# Reading side chains at a minibinder's interface with ribosomal protein bS6

The target is the bacterial small ribosomal subunit protein bS6: MRKYELMLILNPELGDAGAATLLAEVKTELEAVGTKIDKEDIWGVKDLAYKINNSKTGYYVLFNLSLEKGDFFAVTNHFNLKKDIWRNMFVRLED

The starting design is a 92-residue minibinder: QLSKKEQYVAEMPFLGKNGYKAQQQFLEMVKRFAKKQGASLEKVKKHVIKELARLREKNGEPIIIASKKGISFEFESGEIVSAKDVLEEFPQ

In silico complex, binder last:
């Protein structure tokens, strides 16, 4: 069982409702590859260290994930194609 | 100042507790390397950004591996490049 963090930065103009819809898609895709979602931590709109799409803010969501088998390479590539997912970063946590 | 693309590659925030800790480890390694080489921190940062951008272009988006031993970048091919390896490519 491997533990991961996934940070997403979403288009803040989606609002809470739009973000929830996009996150439902994200969770479906994570579960489709065998991911256990241990925690979803919605941080909401926060300042960016630098602008993305001429915005000073982004909508931040942190997931704690568990994956028994496989990896996230197909998932991260697919997330990169989604217009309103501005950034995605998977971090595998090892001792 | 770093370009928008360069900032994204080098400063993509690891905003979870463990991701933030891994990012701080990486930044500390970069600082130590710059001091040891007698090079400016900004030159070493630009090298790291350039090298990571090259690896991403060649190999696709990496997964970050964060451990007590440091930070590595795993690519879909199975290739693993350590943060130390990226720094050691710095021109003398």

The binder's first strand, residues 63 to 67, pairs through backbone hydrogen bonds with target Phe90, Arg92 and Glu94. Nearby, target Phe72, Phe73 and Phe90 form an aromatic patch. The binder's first helix meets target Arg87, and the following loop reaches target Glu5.

All structures and binding outcomes here are computed predictions, not measurements. Each mutant is built on, and compared with, the best design so far, called the parent sequence.

## 1. Positions 8, 61 and 63

What does Tyr8→Met/Glu61→Val/Ile63→Tyr do? It is predicted to impair binding greatly. Tyr63 keeps the aromatic patch, adds target Tyr4 and Asp71, and hydrogen-bonds to the target's Phe72 backbone. However, binder position 8 loses target Arg87, and binder Glu74 leaves target Phe73. The larger ring may crowd its neighbours.

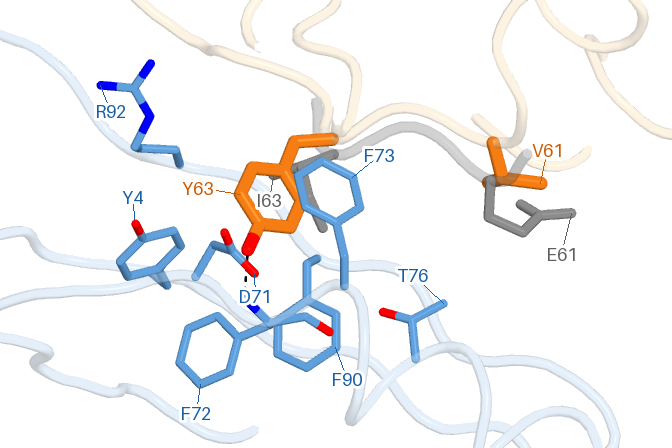
Ile63→Tyr/Glu61→Val near target Tyr4, Phe72, Phe73 and Phe90, with old side chains gray, new ones orange and target residues blue. Dashes in these pictures mark polar contacts in a single prediction; only those that persist from model to model count as bonds in the text.

## 2. Positions 7, 10 and 49

How does Gln7→Glu/Ala10→Glu/Ile49→Lys fare? This mutant is predicted to bind better and becomes the parent sequence. Gln7 only grazes target Tyr50, whereas Glu7, in a shifted pose, hydrogen-bonds to it and forms a salt bridge with target Arg87. That charge pairing plausibly helps, though its effect cannot be separated from the other two replacements, which make no lasting target contact.

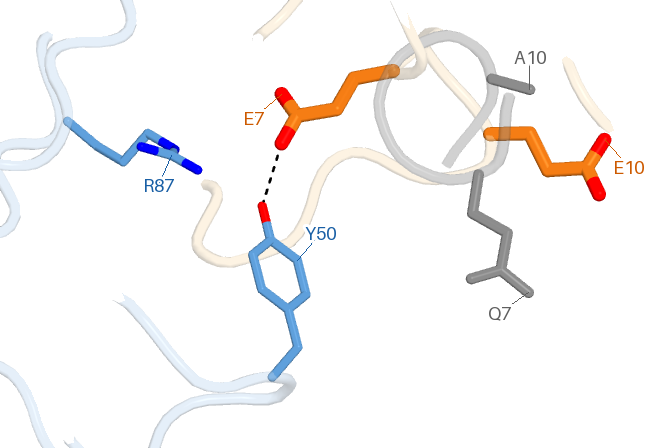
Gln7→Glu/Ala10→Glu beside target Tyr50 and Arg87, with the old binder overlaid on the new pose.

## 3. Positions 7, 13 and 14

What follows from Glu7→Gln/Pro13→Phe/Phe14→Ala? The modelled interface deteriorates. Position 7 gives up its hydrogen bond and salt bridge, and Ala14 loses the ring's contacts with target Ile9, Leu48, Ala49 and Tyr60. The binder moves and Phe13 takes over target Ile9 and Tyr60, apparently too little compensation.

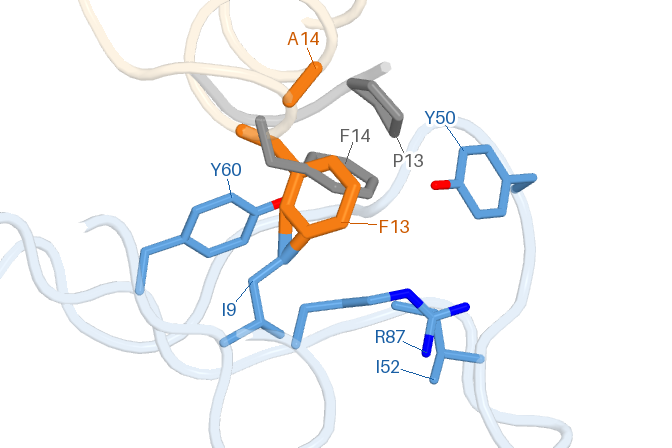
Pro13→Phe/Phe14→Ala near target Ile9, Tyr50 and Tyr60, with the binders superimposed.

## 4. Positions 65, 75 and 76

Where does Ile65→Val/Phe75→His/Glu76→His lead? The mutant is far inferior by the score. Val65 still lies against target Arg92 and Glu94, and His76 against target Phe73, but the pose changes and binder Glu74 loses that ring. These modest differences do not readily explain so large a drop.

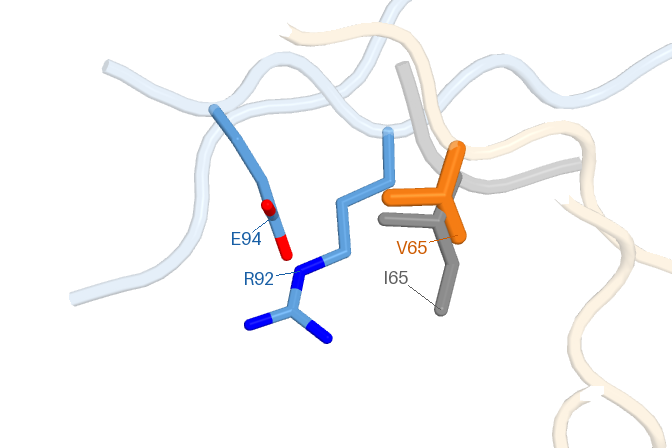
Ile65→Val beside target Arg92 and Glu94.

## 5. Positions 61, 65 and 68

What is the effect of Glu61→Ala/Ile65→Leu/Lys68→Gly? It is predicted to destabilize the complex severely. Leu65 keeps target Arg92 but loses Glu94, and Gly68 has no side chain to reach target Asp95. Leucine favors strands less than isoleucine does, and glycine adds flexibility, so the strand's end may loosen.

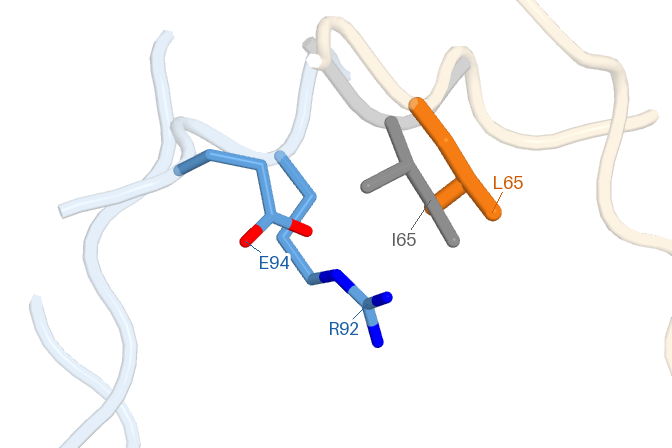
Ile65→Leu beside target Arg92 and Glu94.

## 6. Positions 2, 63 and 66

How does Leu2→Glu/Ile63→Phe/Ala66→Gln compare? It is predicted to bind much worse. Gln66 preserves the backbone hydrogen bonds, and Phe63 holds the aromatic patch while adding target Thr76. Meanwhile, binder position 2 loses target Tyr50 and binder Phe14 loses target Ile9. Lost hydrophobic contact or an awkward ring at 63 could be responsible.

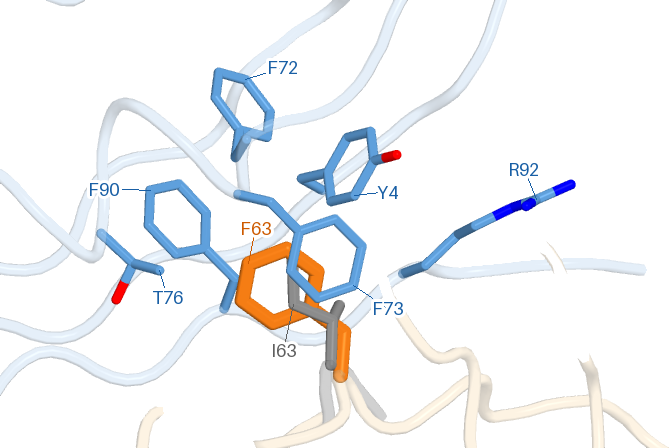
Ile63→Phe among target Phe72, Phe73, Thr76 and Phe90.

## 7. Positions 2, 18 and 64

What happens with Leu2→Trp/Asn18→Asp/Ile64→Val? The mutant is inferior by the score. Asn18's side chain hydrogen-bonds to target Glu5, whereas Asp18 sets a negative charge beside it, probably causing repulsion. In the altered pose, position 2 trades target Tyr50 for Trp43 and Lys46. Val64 gains a backbone bond to target Phe90, so failed strand pairing seems an unlikely cause.

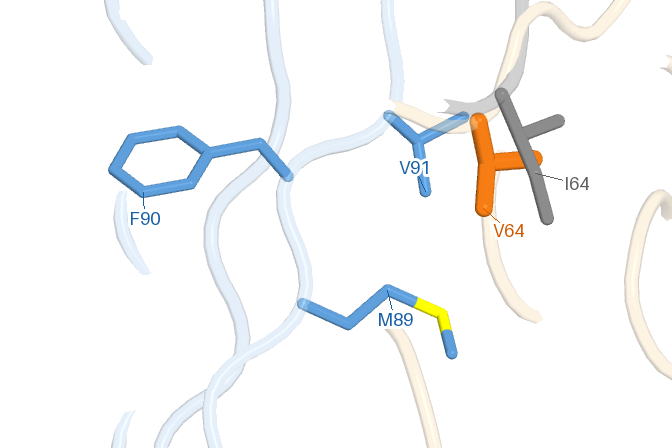
Ile64→Val beside target Met89, Phe90 and Val91.

## 8. Positions 63, 65 and 74

What comes of Ile63→Phe/Ile65→Leu/Glu74→Gln? The modelled interface deteriorates sharply, and the binder can no longer be placed reliably. In the parent sequence, the isoleucines cover the target's aromatic patch, Arg92 and Glu94, while Glu74 forms a salt bridge with target Arg92. Reshaping both and removing the charge may undermine this whole region.

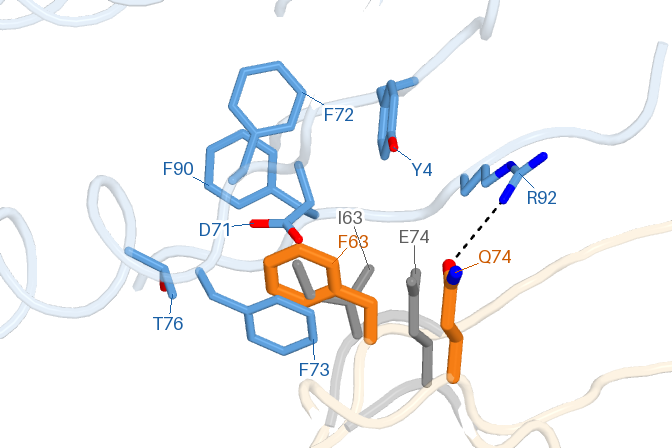
Ile63→Phe/Glu74→Gln with target Phe72, Phe73, Phe90 and Arg92.

## 9. Positions 1, 7 and 67

How does the complex respond to Gln1→Phe/Glu7→Lys/Ser67→Asp? These replacements are predicted to impair binding greatly. Lys7 loses target Tyr50 and Arg87, and Asp67 brings its carboxylate close to that of target Glu94. Mismatched charge is plausible at both sites. The binder also shifts, and its Phe14 loses most of its contacts.

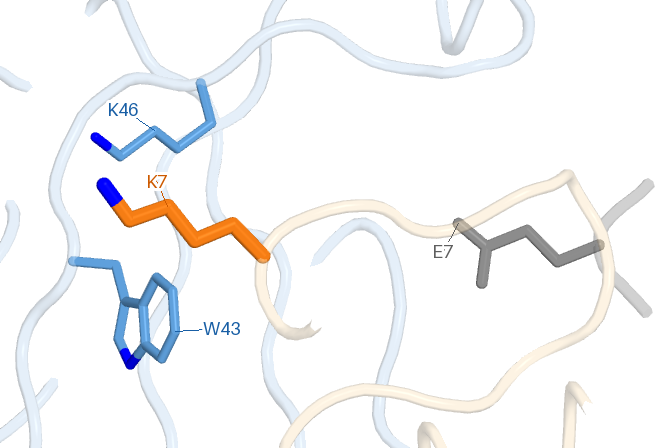
Glu7→Lys with target Trp43 and Lys46, the old binder overlaid on the new pose.

## 10. Positions 1, 7 and 76

What does Gln1→Ile/Glu7→Thr/Glu76→Asp bring? Predicted binding is about unchanged, and the parent sequence stays. Thr7 loses target Tyr50 and Arg87, but binder Glu6 takes up the salt bridge, which may compensate. Asp76 still rests on target Phe73, although near the like charge of target Asp71.

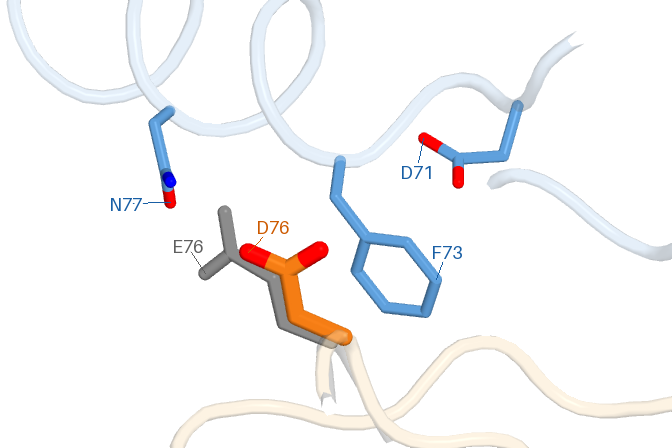
Glu76→Asp near target Asp71, Phe73 and Asn77.

## 11. Positions 2, 84 and 91

How does Leu2→Lys/Lys84→Glu/Pro91→Ile turn out? It is predicted to bind worse. Binder positions 84 and 91 have no stable target contact before or after, while position 2 loses target Tyr50. This suggests that leucine against that ring is useful, though the other replacements could affect the binder's fold.

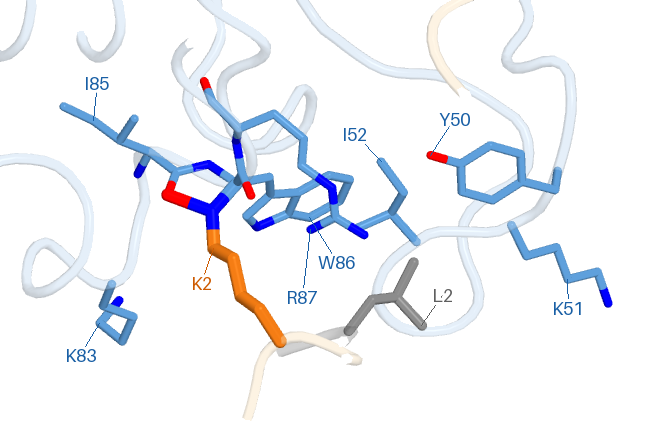
Leu2→Lys near target Tyr50, Trp86 and Arg87.

## 12. Positions 4, 17 and 74

What results from Lys4→Ser/Lys17→His/Glu74→Trp? The mutant is far inferior by the score, with a placement too uncertain to read new contacts. It removes the lysine that hydrogen-bonds to target Asn80 and the glutamate that pairs with target Arg92. As in mutant 8, losing that acid may matter.

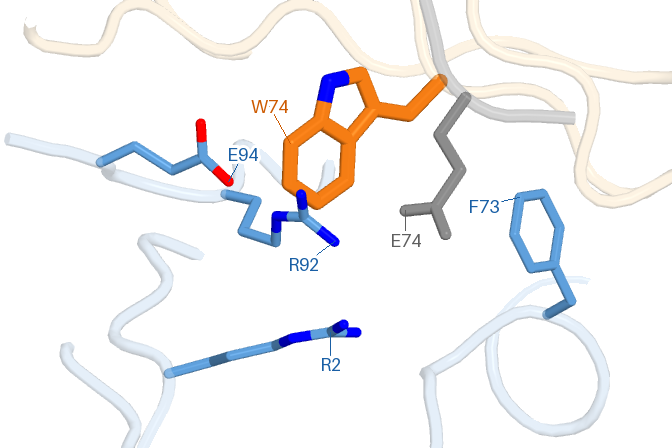
Glu74→Trp near target Phe73, Arg92 and Glu94, with the mutant laid onto the parent's pose.

## 13. Positions 19, 63 and 76

What about Gly19→Ser/Ile63→Glu/Glu76→Leu? The combination is predicted to destabilize the complex strongly. Ser19 keeps the backbone bond to target Glu5. As the binder moves, Glu63 abandons the aromatic patch for a hydrogen bond to target Tyr4 and a salt bridge with target Arg92, and Leu76 loses target Phe73. The polar gains seem a poor exchange for covering those rings.

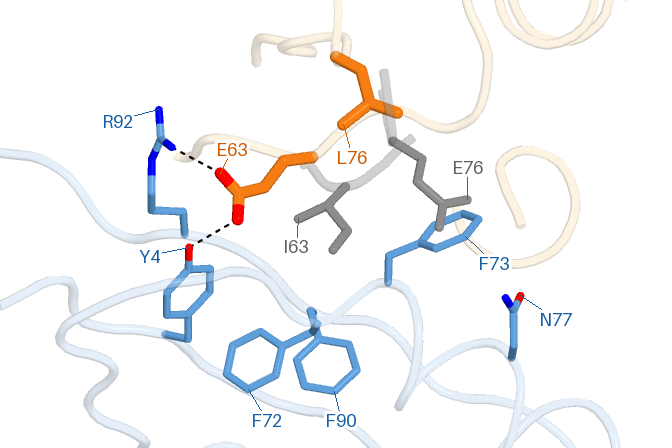
Ile63→Glu/Glu76→Leu near target Tyr4, Phe73, Phe90 and Arg92.

## 14. Positions 8, 14 and 22

Where does Tyr8→Phe/Phe14→Ala/Ala22→Arg take the design? The modelled interface improves, and this mutant becomes the parent sequence. Two previously idle positions engage in a new pose: Phe8 meets target Met89, while Arg22 lies along target Val91 and Leu93 and forms a salt bridge with target Glu5. Arginine's long stem and charged tip suit that mixed surface.

Binder positions 14 and 18 lose their contacts, but binder Lys5, Glu10 and Met12 gain some. Phe14→Ala also appears in mutant 3, with the opposite outcome, so the accompanying replacements evidently matter.

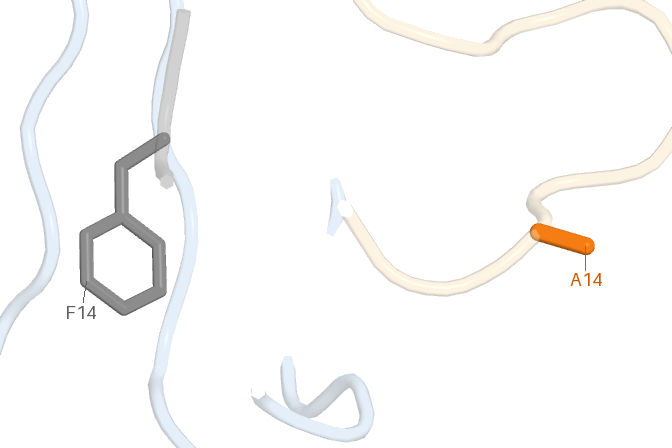
Phe14→Ala, with the binders superimposed and no target residue near enough to draw.

## 15. Positions 7, 10 and 62

What does Glu7→Gln/Glu10→Ala/Pro62→Val do? It is roughly level by the score and is not carried forward. Gln7 holds target Arg87 with a hydrogen bond in place of the salt bridge. Binder positions 2 and 10 lose target Tyr50, and binder Lys4 loses target Asn80, perhaps offset by new hydrogen bonds from binder Lys5 to target Thr76 and Asn88.

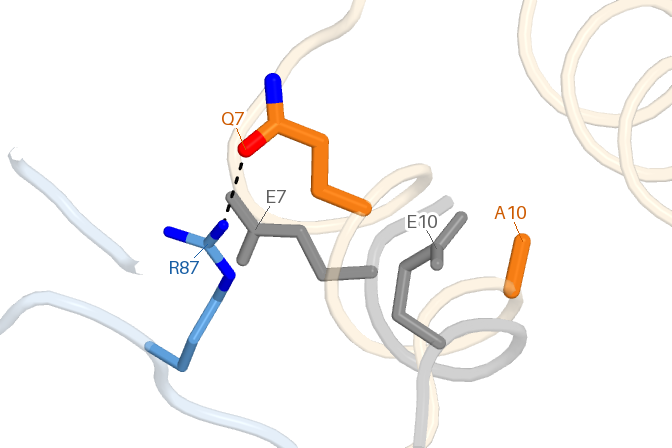
Glu7→Gln/Glu10→Ala near target Arg87, with the binders superimposed.

## 16. Positions 10, 13 and 22

How does Glu10→Ala/Pro13→Met/Arg22→Tyr fare? It is predicted to impair binding. Tyr22 touches the same target residues as arginine but cannot form the salt bridge to Glu5. Met13 loses proline's contacts with target Asp47 and Leu48, and binder Lys4 releases target Asn80 and Arg87. Any of these losses could contribute.

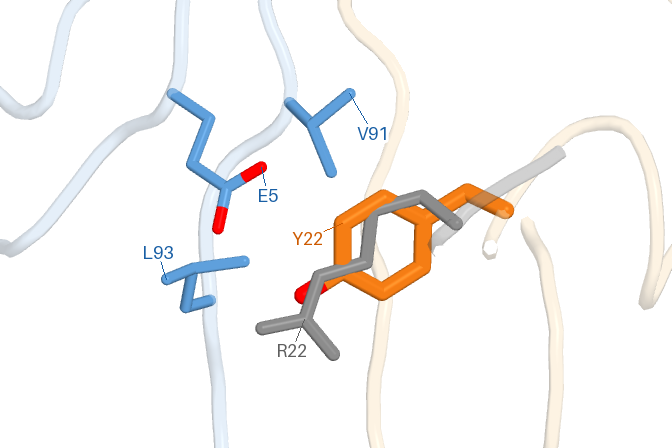
Arg22→Tyr beside target Glu5, Val91 and Leu93.

## 17. Positions 12, 64 and 75

What follows from Met12→Val/Ile64→Phe/Phe75→Glu? The mutant is predicted to bind far worse, and no dependable pose emerges. In the parent sequence, Met12 reaches target Trp43 and Tyr60, and Ile64 sits on target Met89 and Val91. Valine may be too short, phenylalanine too bulky, or a charge at 75 disruptive to the fold.

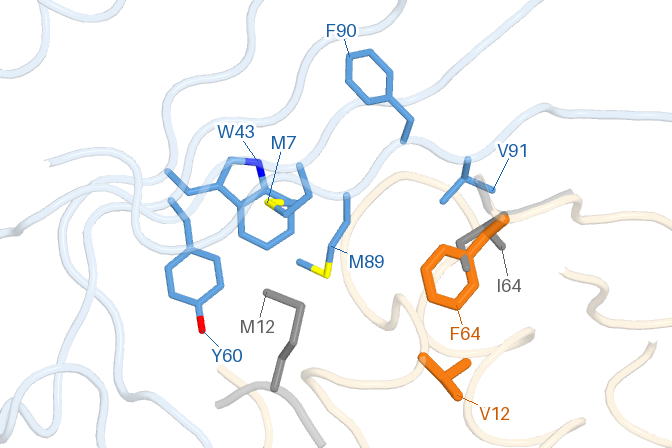
Ile64→Phe/Met12→Val with target Trp43, Tyr60, Met89 and Val91.

## What bS6 asks of a binder

The best design is mutant 14, carrying Gln7→Glu/Tyr8→Phe/Ala10→Glu/Phe14→Ala/Ala22→Arg/Ile49→Lys. Its interface is modelled with confidence, and it is predicted to bind far better than the start.

Its sequence is: QLSKKEEFVEEMPALGKNGYKRQQQFLEMVKRFAKKQGASLEKVKKHVKKELARLREKNGEPIIIASKKGISFEFESGEIVSAKDVLEEFPQ

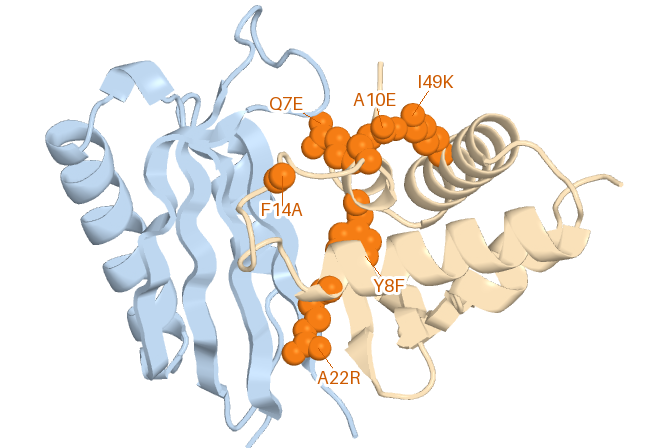
The final complex, with the target pale blue, the binder pale orange and side chains that differ from the start as orange spheres.

Because replacements always come in threes, preferences at single positions are inferences. The predictions favor a binder strand paired with target Phe90, Arg92 and Glu94, with isoleucines at 63, 64 and 65. Ile63 covers the aromatic patch, supported by an acid at 74 for target Arg92 and another at 76 against target Phe73.

Elsewhere, they favor an acid or hydrogen-bonding partner near binder position 7 for target Arg87, and arginine at 22 for target Glu5. Nonpolar contacts complete the interface: binder Leu2 on target Tyr50, Phe8 on target Met89, Met12 and Tyr20 on target Trp43, and Pro13 on target Leu48.

The predictions disfavor designs with a ring or an acid at binder position 63, an uncharged residue at 74, a polar replacement for Phe75, or acids at 18 and 67 facing target Glu5 and Glu94. Even valine and leucine at 65 appear only in mutants predicted to bind much worse.